Target, the EspC family protein from Micromonosporaceae: MDRLRDLAGRLDTAAGDLADLARRLPYTGPDAGAFGADGPGRLGEIGAILHRQWSTALDNRTRELLATAERLTDTGTALRVAETAYADSDTAAYRRRPAET

Starting minibinder: MSEEEKKIVETIARIILSARKAKKFLDAHIEFLRKHGKGIMSPEELEENIEYSEEEKKVLDNVEELLKEAIKVLGADPEEAIEEAEKKIKEAA

Modelled complex:
């Protein structure tokens, strides 16, 4: 059961790494002007569409990574609860024995 | 295996599937960057964004391996657990 505690710790580390990566973007996304949205007519319309696609993709990426990180933390907690339950069960059995050392 | 351990295994398998979904979003993001990125950022910024997204994928690969190991420690087969979780998701849809 020491393996459950070890895995929970490694999951917590991975969750933290993932959340940090998701929050720290190397490029926070260009505004609509960078996509040519200020341009005339159809060029401006195409630019706005591309900007929206970029923004949606970036948001989806961040949202999914943060959600995964949260689930990893929850899993680590669940593994620790299971490890503690095994330890408490062993302690209860030990206490019922007439043994002191 | 206890019912509690079975529930934990199912939850872990569902998280593996979520991690795979997140990797698919990262693949789509990288593809967008390769198709359109030169028009919206410098070559240096584009390379950094692609490499950063690849790093995120590597973290998710490590996550999947850790979760498979957790399933094994709990006494189940990871591939069987993943297949069962995927089947349940499709049946619920």
């Amino acid at each position: 059961m020491d393996r459950l505690r070890d895995l929970a710790g490694r999951l917590d580390t991975a969750a933290g790494d993932l959340a940090d990566l998701a929050r720290r973007l190397p490029y926070t996304g260009p505004d609509a002007g960078a996509f040519g949205a200020d341009g005339p007519g159809r060029l401006g319309e195409i630019g706005a569409i591309l900007h929206r696609q970029w923004s949606t993709a970036l948001d989806n990426r961040t949202r999914e990574l943060l959600a995964t990180a949260e689930r990893l933390t929850d899993t680590g907690t669940a593994l620790r609860v299971a490890e503690t339950a095994y330890a408490d069960s062993d302690t209860a059995a030990y206490r019922r024995r007439p043994a002191e050392t | 295996m206890s019912e509690e351990e079975k529930k934990i295994v199912e939850t872990i398998a569902r998280i593996i599937l979520s991690a795979r979904k997140a990797k698919k979003f990262l693949d789509a993001h990288i593809e967008f960057l390769r198709k359109h990125g030169k028009g919206i950022m410098s070559p240096e910024e584009l390379e950094e964004n692609i490499e950063y997204s690849e790093e995120e994928k590597k973290v998710l690969d490590n996550v999947e391996e850790l979760l498979k190991e957790a399933i094994k420690v709990l006494g189940a087969d990871p591939e069987e657990a993943i297949e069962e979780a995927e089947k349940k998701i499709k049946e619920a849809a």

The site is a largely helical face of the target. Leucines such as L7, L18, L21 and L72 form a nonpolar strip bordered by arginines, with W54 and F35 toward one end and Y86 toward the other. The binder lays two helices along it. All structures and binding changes here are computed by a model, not measured.

Problem: If the binder carried L33Q, would its predicted binding get stronger?

Solution: Yes, much stronger, and the change is kept. Position 33, in the binder's first helix, rests against target W54 as either leucine or glutamine. An amide may suit a partly exposed spot beside that ring, but the contacts do not explain so large a gain.

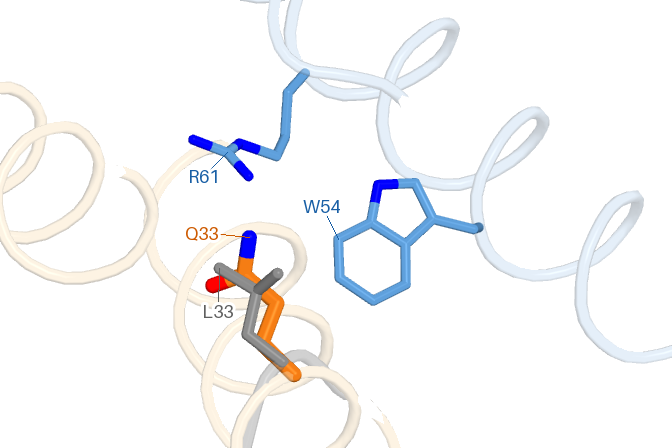
L33Q near target W54 and R61, with the old side chain gray, the new one orange and target residues blue. Only one of the repeated predictions is pictured each time, with dashes for its possible hydrogen bonds; the text goes by what most predictions agree on, which may be fewer bonds.

Problem: What is Y52F likely to do to binding?

Solution: Likely enhance it, so it is carried forward. This second-helix ring gives up a hydrogen bond to the backbone of target L21, stays against L21, R24 and L25, and reaches T28. Binder I8 and F25 also gain contacts. The tyrosine hydroxyl may have been an awkward fit despite its bond.

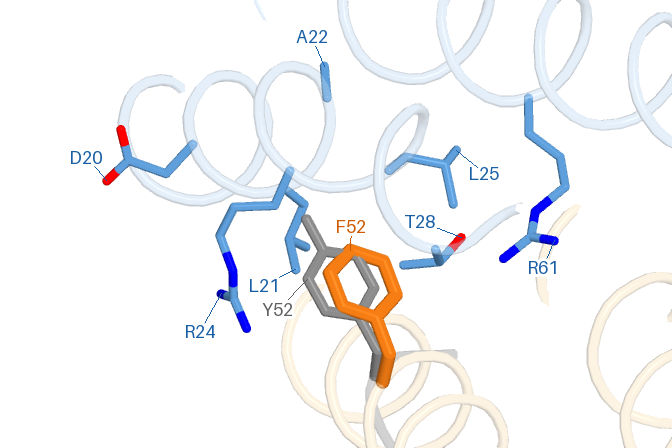
Y52F beside target L21, R24, L25 and T28.

Problem: In the model, do I15N and I40E together tighten or loosen the complex?

Solution: They loosen it greatly, and the pair is dropped. In the first helix, N15 stays against target R71 and adds a hydrogen bond. E40 leaves target P30, F35 and W54 for G33 and A34, bonding to the A34 backbone. Losing nonpolar surface may cost more than these bonds repay, but this candidate cannot separate the changes.

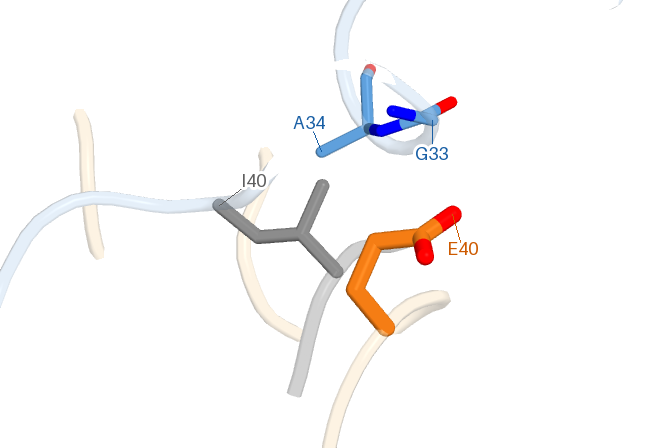
I40E near target G33 and A34, with the old binder overlaid on the new pose.

Problem: Would S53N be worth keeping for binding purposes?

Solution: Not especially; predicted binding barely changes, so serine stays. The longer asparagine turns a faint second-helix contact with target R61 into a hydrogen bond, while binder E69 loses its salt bridge to target R10. The effects may offset each other.

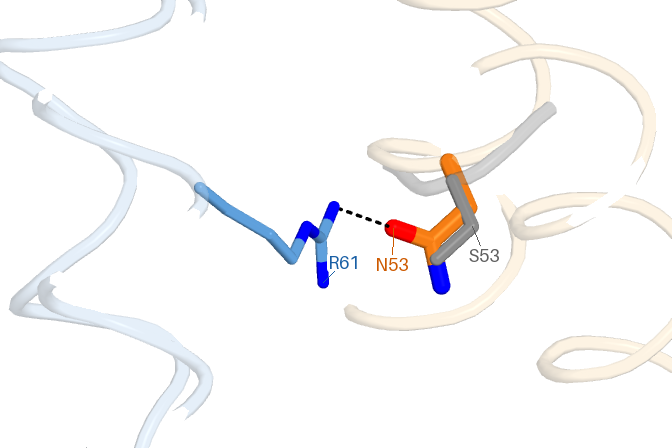
S53N next to target R61.

Problem: If the binder carried L60Y and A70T, would its predicted binding get stronger?

Solution: Yes, and both join the best design so far. In the second helix, L60 only grazes target L18, whereas Y60 lies against L18 and L65. Likewise, T70 settles against target L7 and L79, which alanine hardly reaches. Both plausibly fill space along the leucine strip, though neither can be credited alone.

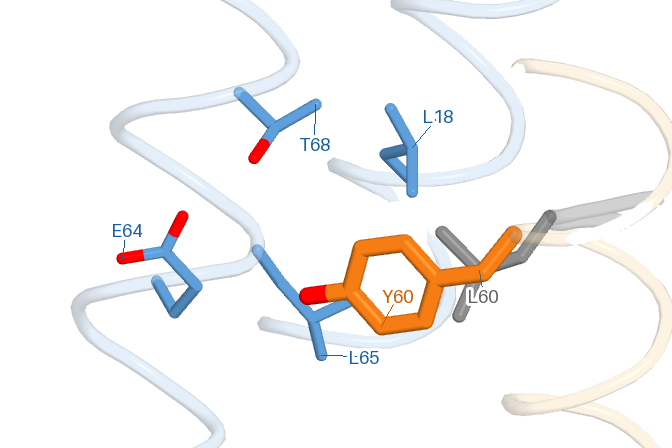
L60Y among target L18, E64, L65 and T68.

Problem: What is F52A likely to do to binding?

Solution: Likely nothing much, and F52 stays. Alanine gives up the ring's contacts with target L21, R24, L25 and T28 and makes no lasting ones itself. This suggests the earlier gain owed more to removing tyrosine than to phenylalanine's packing.

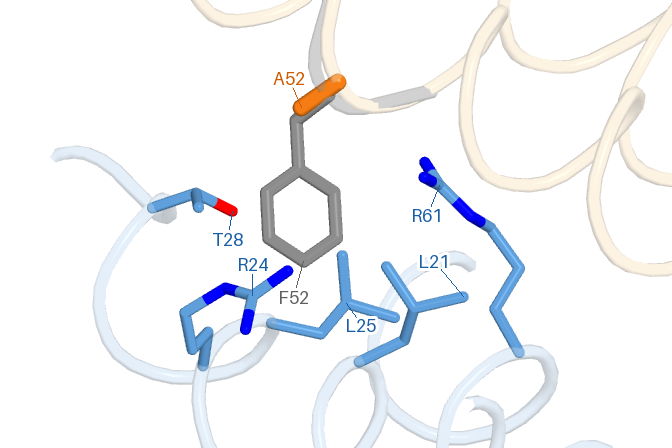
F52A facing target L21, R24, L25 and T28.

Problem: In the model, does E5K tighten or loosen the complex?

Solution: Neither, so E5 remains. Near the start of the first helix, both residues lie along target Y86 and hydrogen-bond to it. A tyrosine hydroxyl can donate or accept such a bond, which may explain why either charge serves.

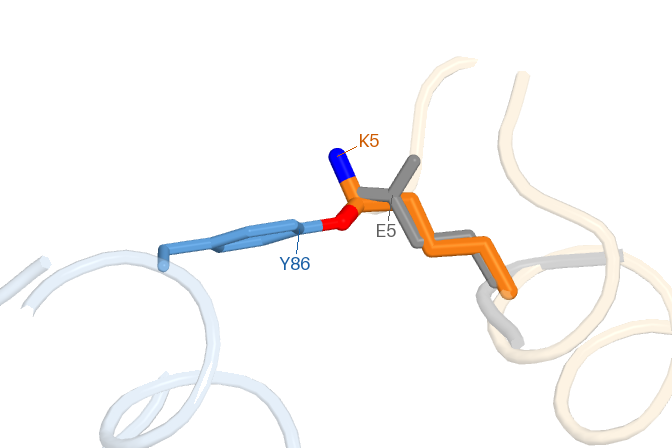
E5K beside target Y86.

Problem: Would L74M be worth adopting for binding purposes?

Solution: Not especially; modelled binding is about level, and leucine stays. At the end of the second helix, L74 rests on target L79, while the more flexible methionine only brushes L4 and L79. A close fit seems to matter little at this edge.

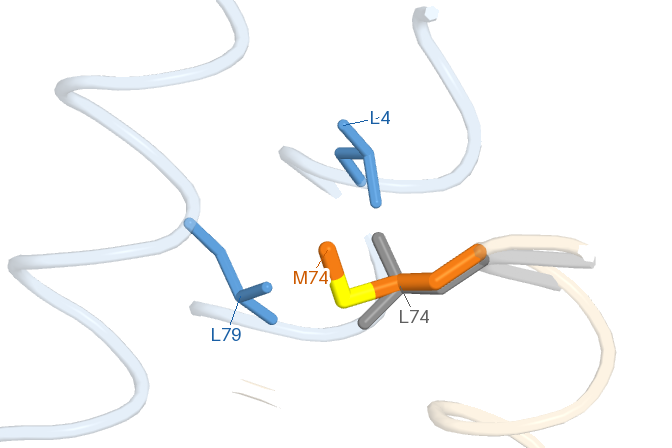
L74M near target L4 and L79.

Problem: If the binder carried I15V and E55D, would its predicted binding get stronger?

Solution: No, it would stay about the same, and neither is kept. Valine preserves the nonpolar contact with target R71. In the second helix, the shorter D55 loses both the contact with target L21 and the salt bridge to R24, which therefore appear dispensable.

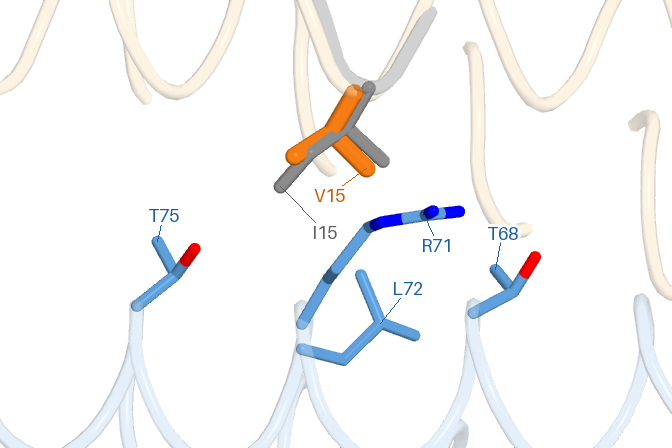
I15V among target T68, R71, L72 and T75.

Problem: What are V59Y and E69D likely to do to binding?

Solution: Likely very little, so both are set aside. In the second helix, Y59 keeps target L21 but trades L18 for D17. D69 loses target L7 and the salt bridge to R10, and binder E55 and Y60 also shed contacts. The model tolerates these losses, for reasons the contacts leave unclear.

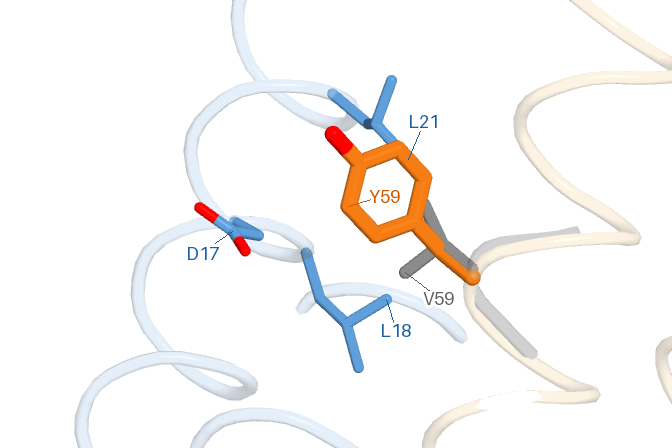
V59Y beside target D17, L18 and L21.

Problem: In the model, does I40E alone tighten or loosen the complex?

Solution: Neither, and I40 stays. Glutamate leaves target P30 and A34 but remains against F35 and hydrogen-bonds to its backbone. This points to I15N, or the combination, as the source of the earlier large loss, although the binder has since changed at positions 60 and 70.

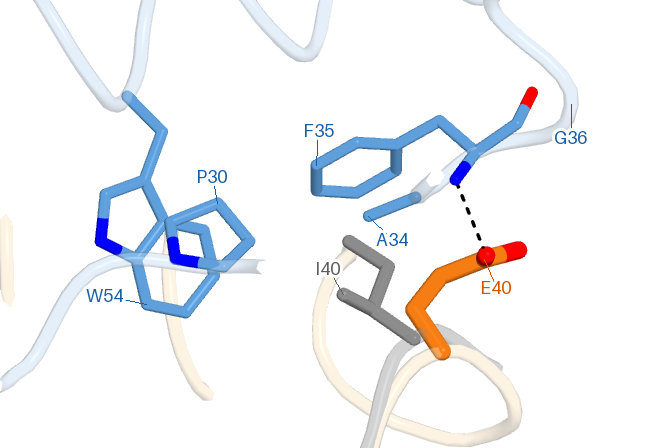
I40E near target P30, A34 and F35.

Problem: Would T70Y be worth keeping for binding purposes?

Solution: No, predicted binding declines, and threonine stays. Tyrosine keeps target L79 but leaves L7 for L11 and T75. Nearby, binder E5 loses its hold on target Y86, and binder I8 loses target A78. The ring may be too bulky here, nudging the first helix away.

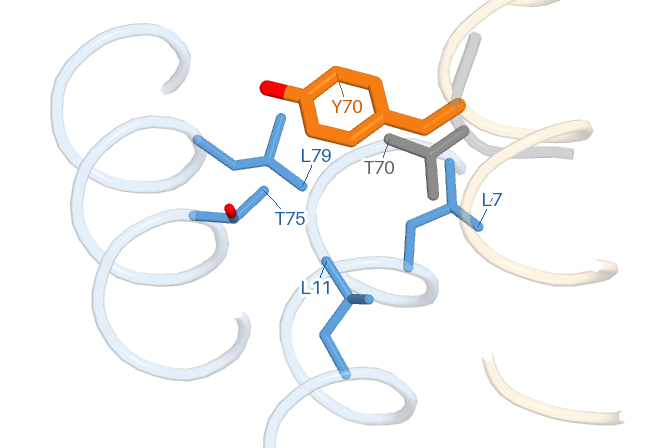
T70Y among target L7, L11, T75 and L79.

Problem: If the binder carried N49K, would its predicted binding get stronger?

Solution: No, it would hold about steady, so N49 remains. Lysine preserves this second-helix position's hydrogen bond to the backbone of target T28, and its long chain also lies against T28 and W54. The extra contact brings no evident benefit.

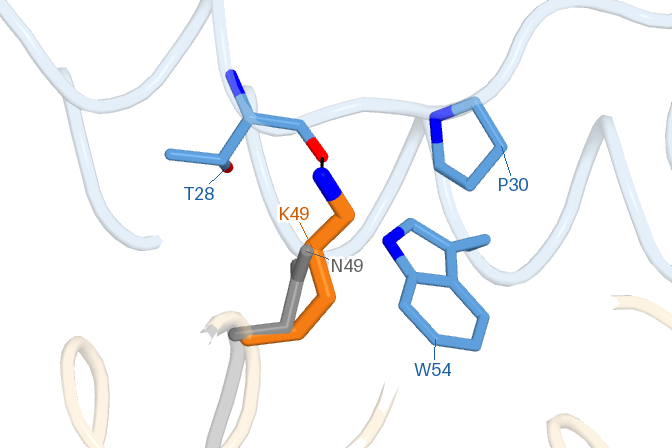
N49K near target T28, P30 and W54.

Problem: What are H36W and I40H likely to do to binding?

Solution: Likely nothing, and neither is adopted. Late in the first helix, tryptophan meets target L50 just as histidine does. H40 keeps target F35 but loses P30 and A34. This end of the interface seems to accept varied shapes and polarities.

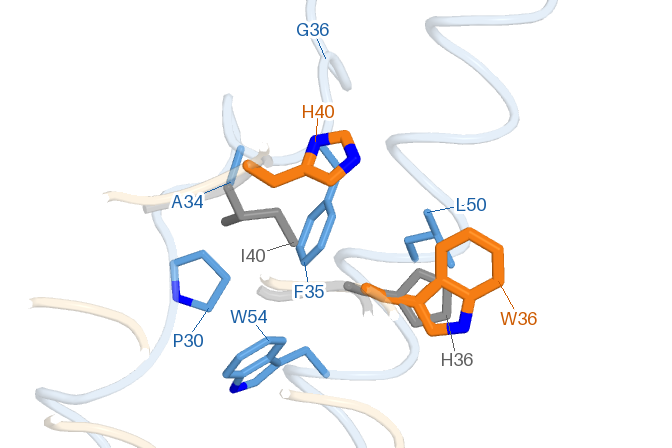
H36W and I40H near target P30, A34, F35 and L50.

Problem: In the model, does F52N tighten or loosen the complex?

Solution: Neither, so F52 is retained. Asparagine makes no persistent contact with the target patch from L21 to T28, and binder E55 loses its salt bridge to target R24. As with alanine, the ring appears optional.

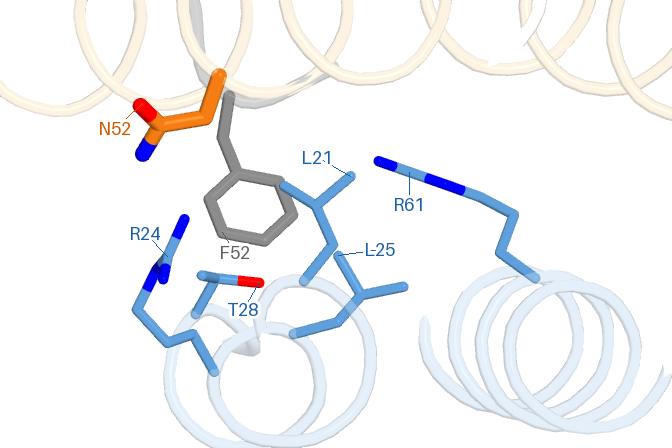
F52N opposite target L21, R24, L25 and T28.

Problem: Would F52D be worth adopting for binding purposes?

Solution: Not especially; computed binding hardly moves, and it is not kept. Aspartate only skims target T28 and forms no salt bridge with nearby R24. Since polar and charged residues are both tolerated, tyrosine's drawback was probably its particular fit rather than polarity itself.

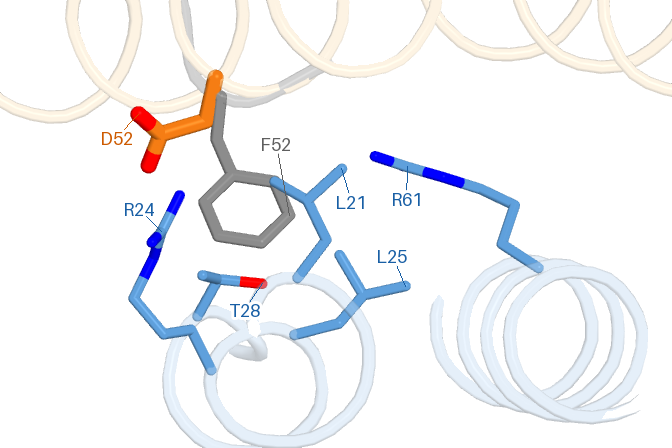
F52D facing target L21, R24, L25 and T28.

The best design overall carries L33Q, Y52F, L60Y and A70T. Its interface is modelled with confidence, and its predicted binding is far better than that of the start.

Final sequence: MSEEEKKIVETIARIILSARKAKKFLDAHIEFQRKHGKGIMSPEELEENIEFSEEEKKVYDNVEELLKETIKVLGADPEEAIEEAEKKIKEAA

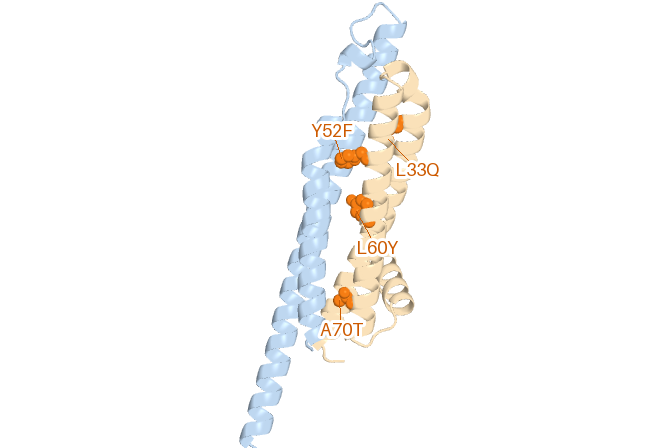
The whole final complex, with the target pale blue, the binder pale orange and the changed side chains as orange spheres.

The predictions favor a binder that covers the target's leucine strip without overfilling it. Binder V63, L66 and L67 supply nonpolar surface there, along with the jointly favored Y60 against target L18 and L65 and compact T70 against L7 and L79. At target W54, binder position 33 does much better with glutamine than leucine, alongside aromatic F32. Binder S18, H29 and E56 meet target R71 or R61 with polar groups, though their importance is untested.

The model argues against tyrosine at binder position 70, and prefers phenylalanine to tyrosine at 52, where smaller residues also serve. Position 15 is most safely left branched and nonpolar against target R71, since asparagine there is a suspect in the large loss. Binder positions 5, 40, 49, 53 and 74 tolerate the alternatives tried, and an added hydrogen bond or contact is not in itself a reason to expect tighter binding.